An isoleucine in a loop, just beyond the end of a β-strand, stands at the centre of this binding site, with glutamates along the strand on one side and a polar, glycine-rich stretch on the other. The target is a DUF1893 domain-containing protein from Eubacteriales, and the binder is a nanobody. All structures and binding outcomes described here come from a predictive model, and none has been measured.

Target sequence: MINDLAKAKNILNSGNYTCVLSRHDSIYTSAERSVKPLVVWLECEENFKDFCAADKVVGKATAFLYVLLGVKSVYAHVISKSAMQVLIENHIATEYGELVENIINRQGDGICPFEAAVLDVTEPVTAYKTIRRKMSEM

Starting nanobody: EVQLVESGGGLVQPGGSLRLSCAASGYTVSDRYNGWYRQAPGKGREFVAAIRSDGSTNYADSVKGRFTISRDNSKNTVYLQMNSLRAEDTAVYYCAAGSPLYEYGLYWGQGTQVTVSS

Predicted starting complex, target first:
């Protein structure tokens, strides 16, 4: 039986998706960047209990959102040290292609605003509120 | 494993110059994003300059015209030439390198202190 994490990874690698969530026959995908798809799913009150997620880039902000979505495991092409800590502390099984120290902005000329916004945050609900406020300012 | 070792920091008077070096190992500097960031006491780390694999460069507005990023592929080293230094340039300067899987996922060096003081 192909497990859901392997399925999510295969779908992620085969298309232009930024994240893929899978549980049995239920598959959710997005090509949106950064925190946007996860925030949208949380705003729609989606619950992904027992889903496995595959994601291209997981920073601390995204890690908190996966905790709130309730996924059981995450594979990340690239994950930051703080993101891995968040997932492990919240009992989410974590696999990755590469561990990096920080995620910067997509222009390569500054700090990632979502990573900066959650730098000192420790609670997922607080992170979600902070991320939404930062999104409204952008 | 990527390693970045900065050198060339020190004490310099306003108007002076310094050249920072970042010796890289574990990757080829021409294959990735390389950058310089700085952190003054009590402040967050801020962008200074970057050079991408294609050779294009970018600078923070506060250093444009005074600082030049460059690389020497034969020495696998990235440089930051800092001219017309000001007191507000005082900071720890960090070399950065992008990951192969995501260019804006960064590794950092340990930093080198630059102090501009009369």
């Amino acid at each position: 039986m192909i497990n859901d994490l392997a399925k999510a990874k295969n779908i992620l690698n085969s298309g232009n998706y930024t994240c893929v969530l899978s549980r049995h026959d239920s598959i959710y995908t997005s090509a949106e960047r950064s925190v946007k798809p996860l925030v949208v799913w949380l705003e729609c009150e989606e619950n992904f209990k027992d889903f496995c997620a595959a994601d291209k880039v997981v920073g601390k902000a995204t890690a908190f959102l996966y905790v709130l979505l309730g996924v059981k495991s995450v594979y990340a092409h690239v994950i930051s040290k703080s993101a891995m800590q968040v997932l492990i502390e919240n009992h989410i099984a974590t696999e990755y292609g590469e561990l990096v120290e920080n995620i910067i902005n997509r222009q390569g000329d500054g700090i990632c605003p979502f990573e900066a916004a959650v730098l000192d945050v420790t609670e997922p609900v607080t992170a979600y509120k902070t991320i939404r406020r930062k999104m409204s300012e952008m | 494993e990527v390693q970045l070792v900065e050198s060339g920091g020190g004490l310099v008077q306003p108007g002076g110059s310094l050249r920072l070096s970042c010796a890289a190992s574990g990757y080829t500097v021409s294959d990735r994003y390389n950058g310089w960031y700085r952190q003054a006491p009590g402040k967050g780390r801020e962008f200074v300059a970057a050079i991408r694999s294609d050779g294009s460069t970018n600078y923070a507005d506060s250093v444009k015209g005074r600082f030049t990023i460059s690389r020497d592929n034969s020495k696998n080293t990235v440089y930051l030439q800092m001219n017309s230094l000001r007191a507000e340039d005082t900071a720890v300067y960090y070399c950065a390198a992008g990951s192969p899987l995501y260019e804006y996922g960064l590794y950092w060096g340990q930093g080198t202190q630059v102090t501009v003081s009369s």

Numbering runs sequentially along each chain and follows no antibody scheme. In the starting design, the nanobody's CDR3 follows the target strand from E98 to I103 and reaches the loop isoleucine, I104. Its CDR1, CDR2 and framework meet the target loop farther along, from Q107 to D109. Each mutation is made in the nanobody, on the running best, which at first is the starting design.

The Y102K mutant is expected to be a far weaker binder than the starting design. Binder Y102 lies against target V57, V78 and I103, a hydrophobic patch well suited to an aromatic ring. With lysine, no reliable complex is predicted, so there are no new contacts to inspect. A likely reason is that the mutation removes the broad ring and brings a charge to a surface that cannot compensate for it.

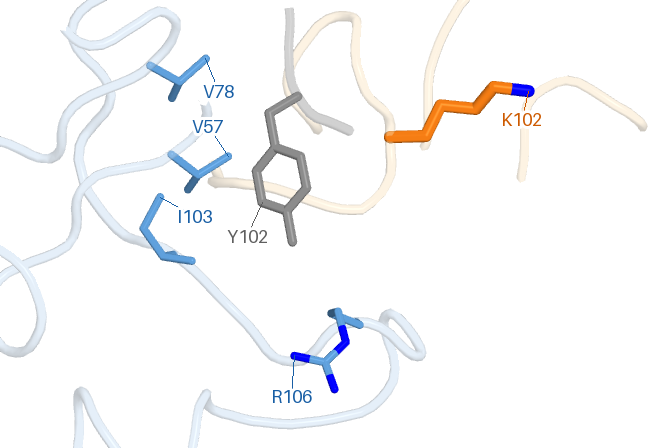
Y102K is overlaid on the earlier pose, with the old side chain in gray, the new one in orange, and target V57, V78, I103 and R106 in blue. Only one of the repeated predictions is pictured each time, with dashes for its possible hydrogen bonds; the description keeps to bonds found in a majority of the models.

Y104E ranks far lower than the starting design. Binder Y104 hydrogen-bonds to target I104, backbone to backbone, and rests against I104, R106, Q107 and G108. The mutant cannot be placed with confidence. Glutamate has the same backbone groups to offer, which suggests that the tyrosine side chain helps hold this segment in place.

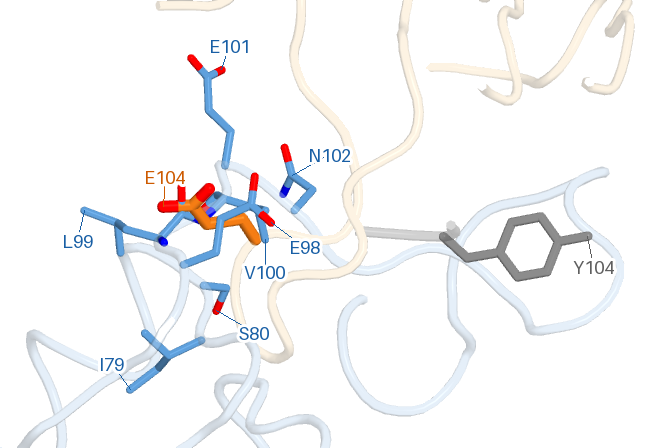
Y104E is overlaid on the earlier pose, with target I79, S80 and E98 through N102.

The S99H mutant heavily underperforms the starting design in silico. Binder S99 forms a hydrogen bond with target E98, whereas the histidine version has no dependable bound arrangement. Histidine can also donate a hydrogen bond, but its ring may be too bulky to do so from this position.

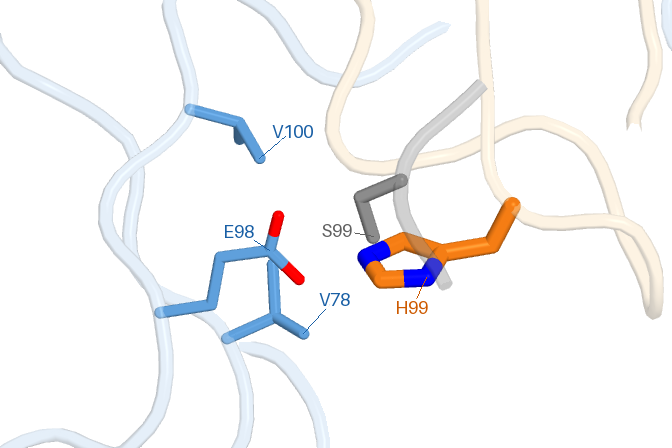
S99H is superimposed on the earlier pose beside target V78, E98 and V100.

With L106V, the nanobody is expected to be a much stronger binder, and this mutant becomes the running best. Binder L106 pairs its backbone with those of target E101 and N102 and leans on I104. Valine keeps all of this and also packs against N102. Branched at its β-carbon, valine favors an extended backbone, which plausibly steadies the pairing.

The surrounding interface shifts too. Binder Y37 gains contact with target G110, and binder Y107 gains a hydrogen bond to the backbone of target L99. Meanwhile binder L101 loses its backbone hydrogen bond to target E98, and binder Y102 loses contact with target I103.

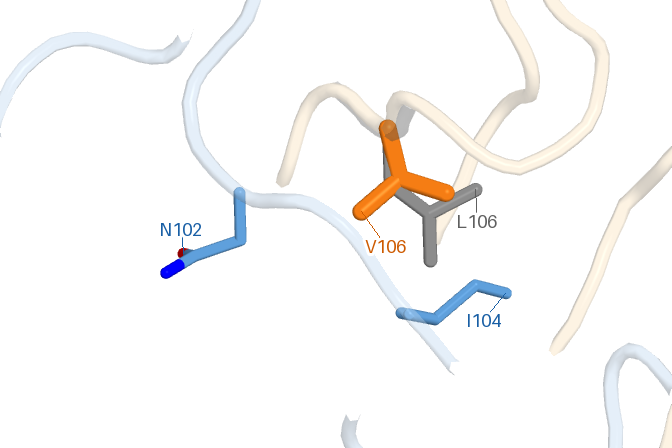
L106V is shown with target N102 and I104.

Y104N, made on the L106V design, ranks lower than that running best. Asparagine preserves the backbone pairing with target I104, still touches I104 and R106, and adds a hydrogen bond to the backbone of N105. It lacks the tyrosine's contacts with target Q107 and G108, however. Covering the loop appears to be worth more than the added polar bond.

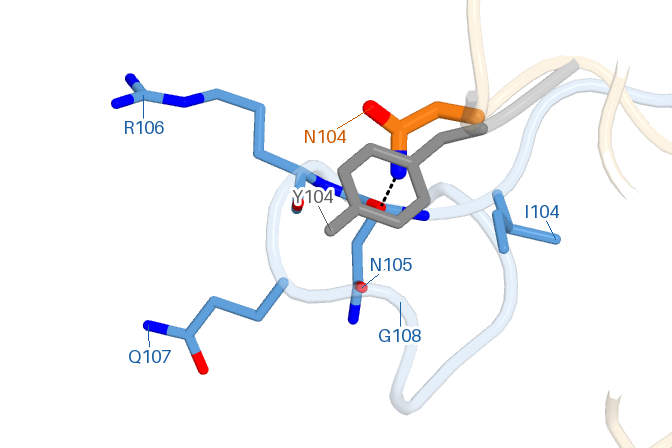
Y104N is shown along the target loop from I104 to G108.

S99R is expected to give a far weaker binder than the running best. Serine hydrogen-bonds to target E98, and arginine could in principle form a salt bridge there, yet the prediction settles on no convincing complex. As with histidine, size may be the obstacle: an opposite charge helps only if the side chain fits.

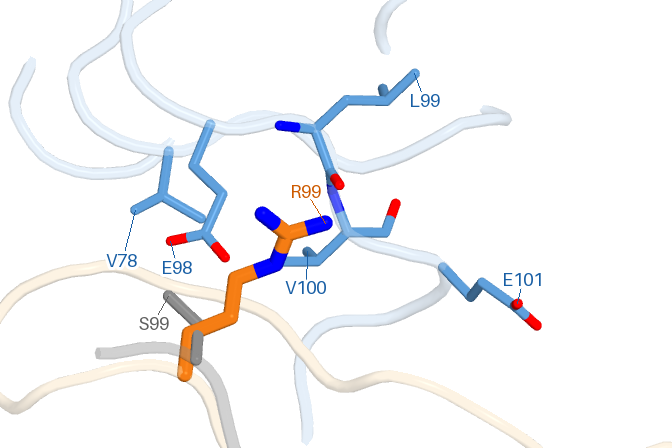
S99R is overlaid on the earlier pose, with target V78 and E98 through E101.

The V106D mutant underperforms the running best in silico by a wide margin. Binder V106 packs against target N102 and I104, while the aspartate mutant has no trustworthy placement. Pressing a carboxylate against isoleucine would strip away its water, and the nearby target E101 might repel it as well.

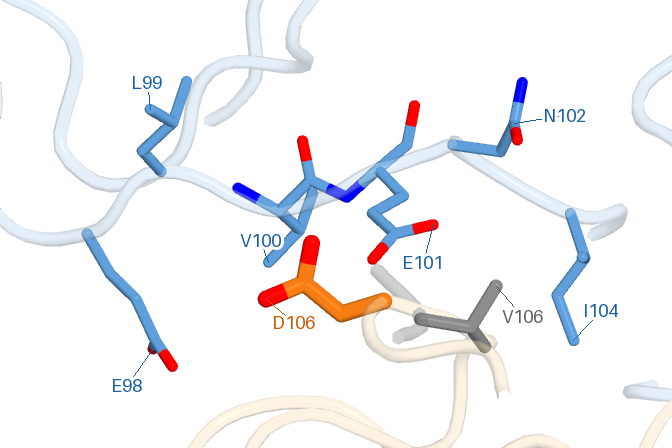
V106D is superimposed on the earlier pose, with target E98 through N102 and I104.

V106S ranks far lower than the running best. Serine is small and neutral, but it too leaves the complex uncertain, so charge alone cannot account for this position's sensitivity. The probable loss is valine's nonpolar surface against target N102 and I104, together with its preference for an extended backbone.

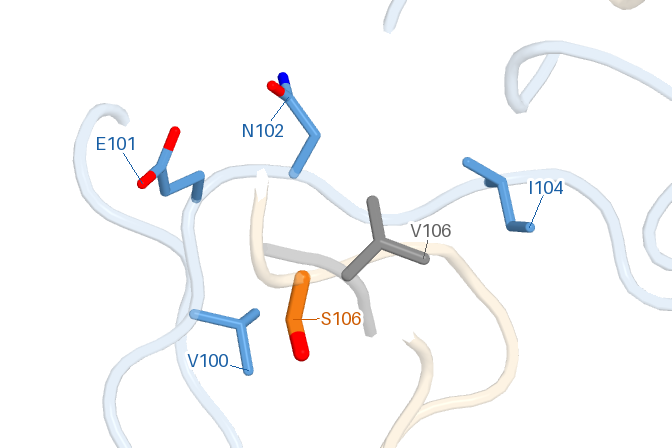
V106S is overlaid on the earlier pose near target V100, E101, N102 and I104.

The V106Q mutant is expected to be a much weaker binder than the running best. Glutamine retains the backbone bonds to target E101 and N102 and the contact with I104, but no longer packs against N102. Binder Y107 also loses its hydrogen bond to the backbone of target L99, and binder W108 loses its bond to target N102. A long, flexible side chain here seems to loosen the neighboring residues.

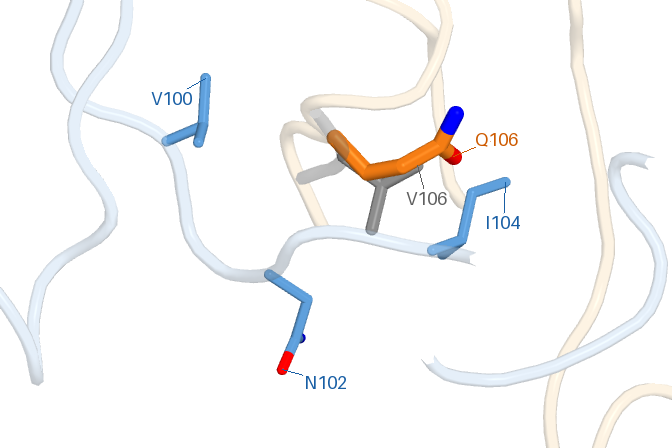
V106Q is shown with target V100, N102 and I104.

In CDR1, Y33M greatly underperforms the running best in silico. Binder Y33 lies against target I104 and G108 and hydrogen-bonds to the G108 backbone. Methionine keeps only the packing against G108. Glycine leaves its backbone accessible, and tyrosine appears to exploit this with its hydroxyl while its ring covers the isoleucine.

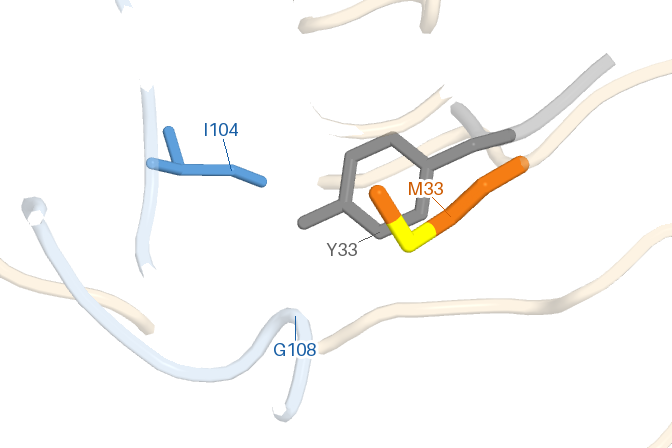
Y33M is shown with target I104 and G108.

Y107Q ranks about level with the running best and is not carried forward. Binder Y107 hydrogen-bonds to target E98 and the L99 backbone and rests on V100. Glutamine gives up the E98 and V100 contacts but bonds to the backbones of both L99 and E101, and the backbone of binder W108 gains a bond to target E101. The gains and losses apparently cancel.

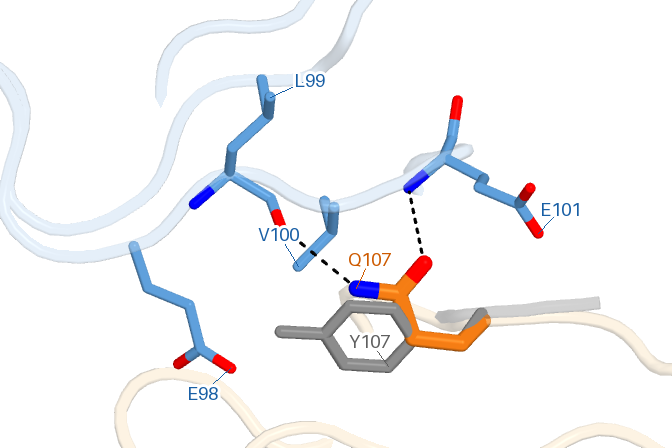
Y107Q is shown beside target E98, L99, V100 and E101.

The P100E mutant outperforms the running best in silico and takes its place, so both L106V and P100E are now carried forward. Binder P100 simply rests against target E98, whereas the new residue hydrogen-bonds to it through its backbone. Binder L101 recovers its own backbone bond to E98 and binder S99 now packs against E98, although binder W108 stops packing against target N102.

The gain comes even though two negative charges now sit close together. Proline has no backbone NH to donate, so the likeliest explanation is that replacing it supplies a donor for target E98 and lets the CDR3 adjust around it.

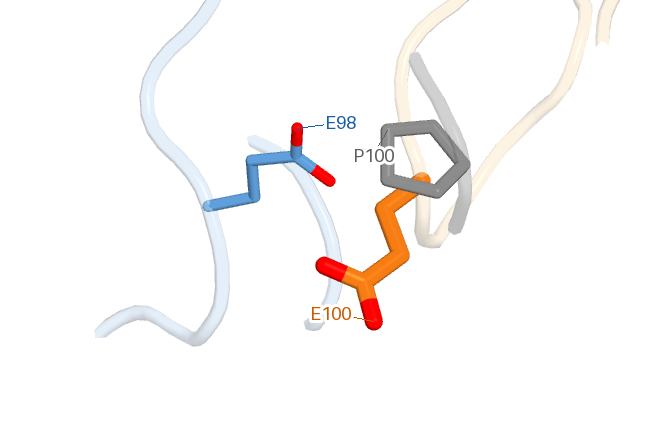
P100E is shown with target E98.

Y33M, now made on the double mutant, ranks far lower than this running best. Methionine again touches target G108 while forfeiting the hydrogen bond to its backbone and the contact with I104. Binder Y37 loses target I104 too. Binder F47 gains contact with target G108, and binder Y104 picks up target N105 and a bond to the R106 backbone, but these additions do not seem to replace what tyrosine provides.

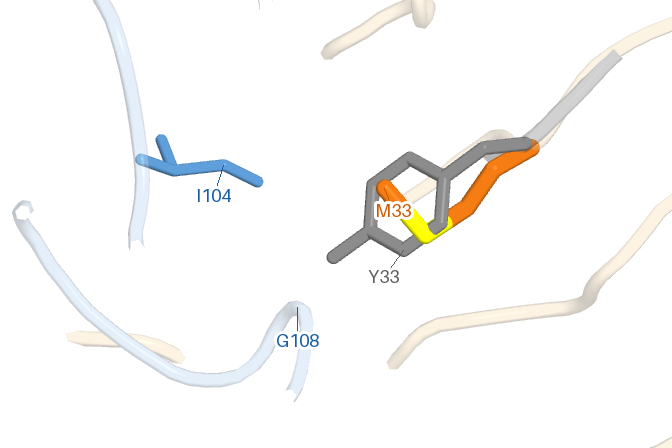
Y33M is shown in the double mutant with target I104 and G108.

With S99D, the nanobody is expected to be a far weaker binder than the running best. Binder S99 sits against target E98, and the aspartate mutant yields no reliable complex. Repulsion may contribute, but histidine, arginine and aspartate all fare badly despite their different charges. All are larger than serine, so limited room is the simplest shared explanation.

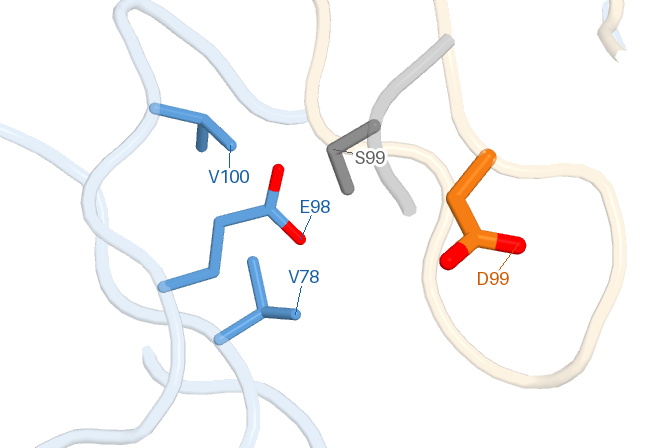
S99D is overlaid on the earlier pose beside target V78, E98 and V100.

V106T sharply underperforms the running best in silico. Threonine keeps the backbone pairing with target E101 and N102 and still touches I104, but loses valine's packing against N102. Binder S99 no longer packs against target E98 and binder Y107 loses its bond to target L99, while binder L101 gains contact with target H77. Threonine has nearly valine's shape, with a hydroxyl in place of a methyl group, so the position appears to need nonpolar character as well as β-branching.

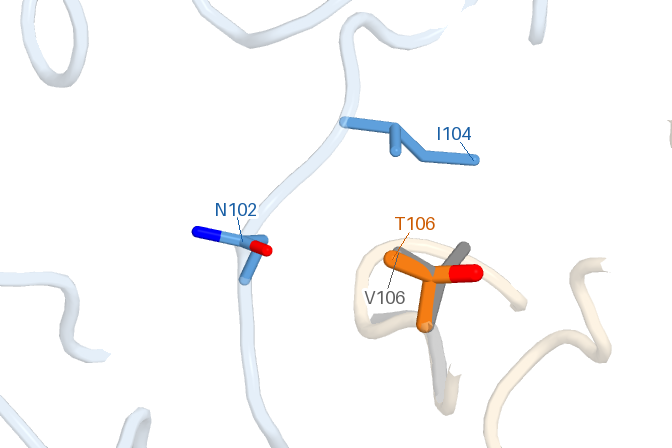
V106T is shown with target N102 and I104.

The E100R mutant ranks about the same as the running best, which keeps its glutamate. Arginine preserves the backbone hydrogen bond to target E98 and removes the close pairing of like charges. That reversing the charge matters so little supports the inference that this position works through its backbone.

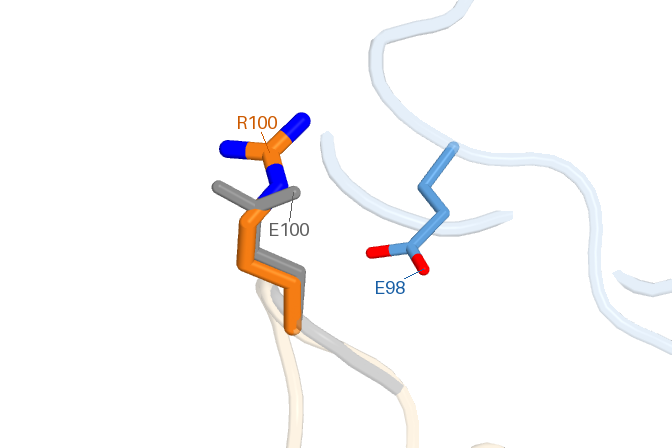
E100R is shown with target E98.

The best design overall carries L106V and P100E. It is expected to be a much stronger binder than the starting nanobody, and its interface is predicted with confidence.

Final nanobody: EVQLVESGGGLVQPGGSLRLSCAASGYTVSDRYNGWYRQAPGKGREFVAAIRSDGSTNYADSVKGRFTISRDNSKNTVYLQMNSLRAEDTAVYYCAAGSELYEYGVYWGQGTQVTVSS

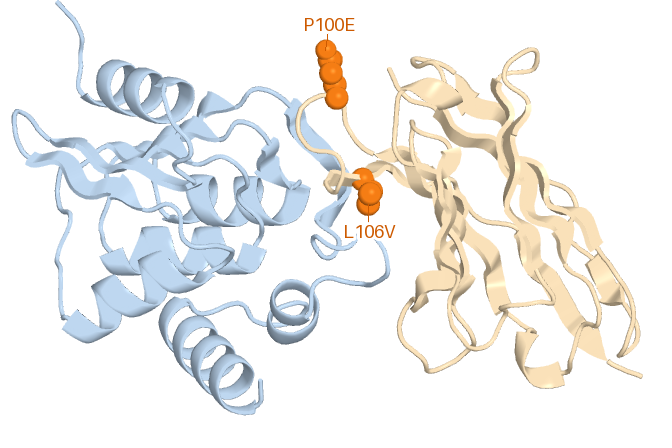
The final complex is shown with the target in pale blue, the binder in pale orange, and the side chains introduced by L106V and P100E as orange spheres.

Against this target, the predictions favor a binder that pairs its backbone with target E101, N102 and I104, through binder positions 104 and 106, and surrounds I104 with nonpolar and aromatic side chains. Binder position 106 does best with compact, hydrophobic valine; leucine and every polar or charged replacement tried rank far lower. Tyrosine is favored at binder positions 33 and 104, where it covers the target loop from I104 to G108, and at binder position 102, where it meets target V57 and V78. Every attempt to replace these rings costs predicted binding strength. Framework Y37, F47 and W108 and CDR2 R52 extend the binder's interface, though no mutant tests them.

Around target E98, the predictions favor a small serine at binder position 99 and a free backbone NH at position 100, where glutamate and arginine serve about equally. Larger side chains at 99 and proline at 100 are best avoided. Binder position 107 allows some choice, accepting either tyrosine or glutamine, each of which hydrogen-bonds to the backbone of the target strand.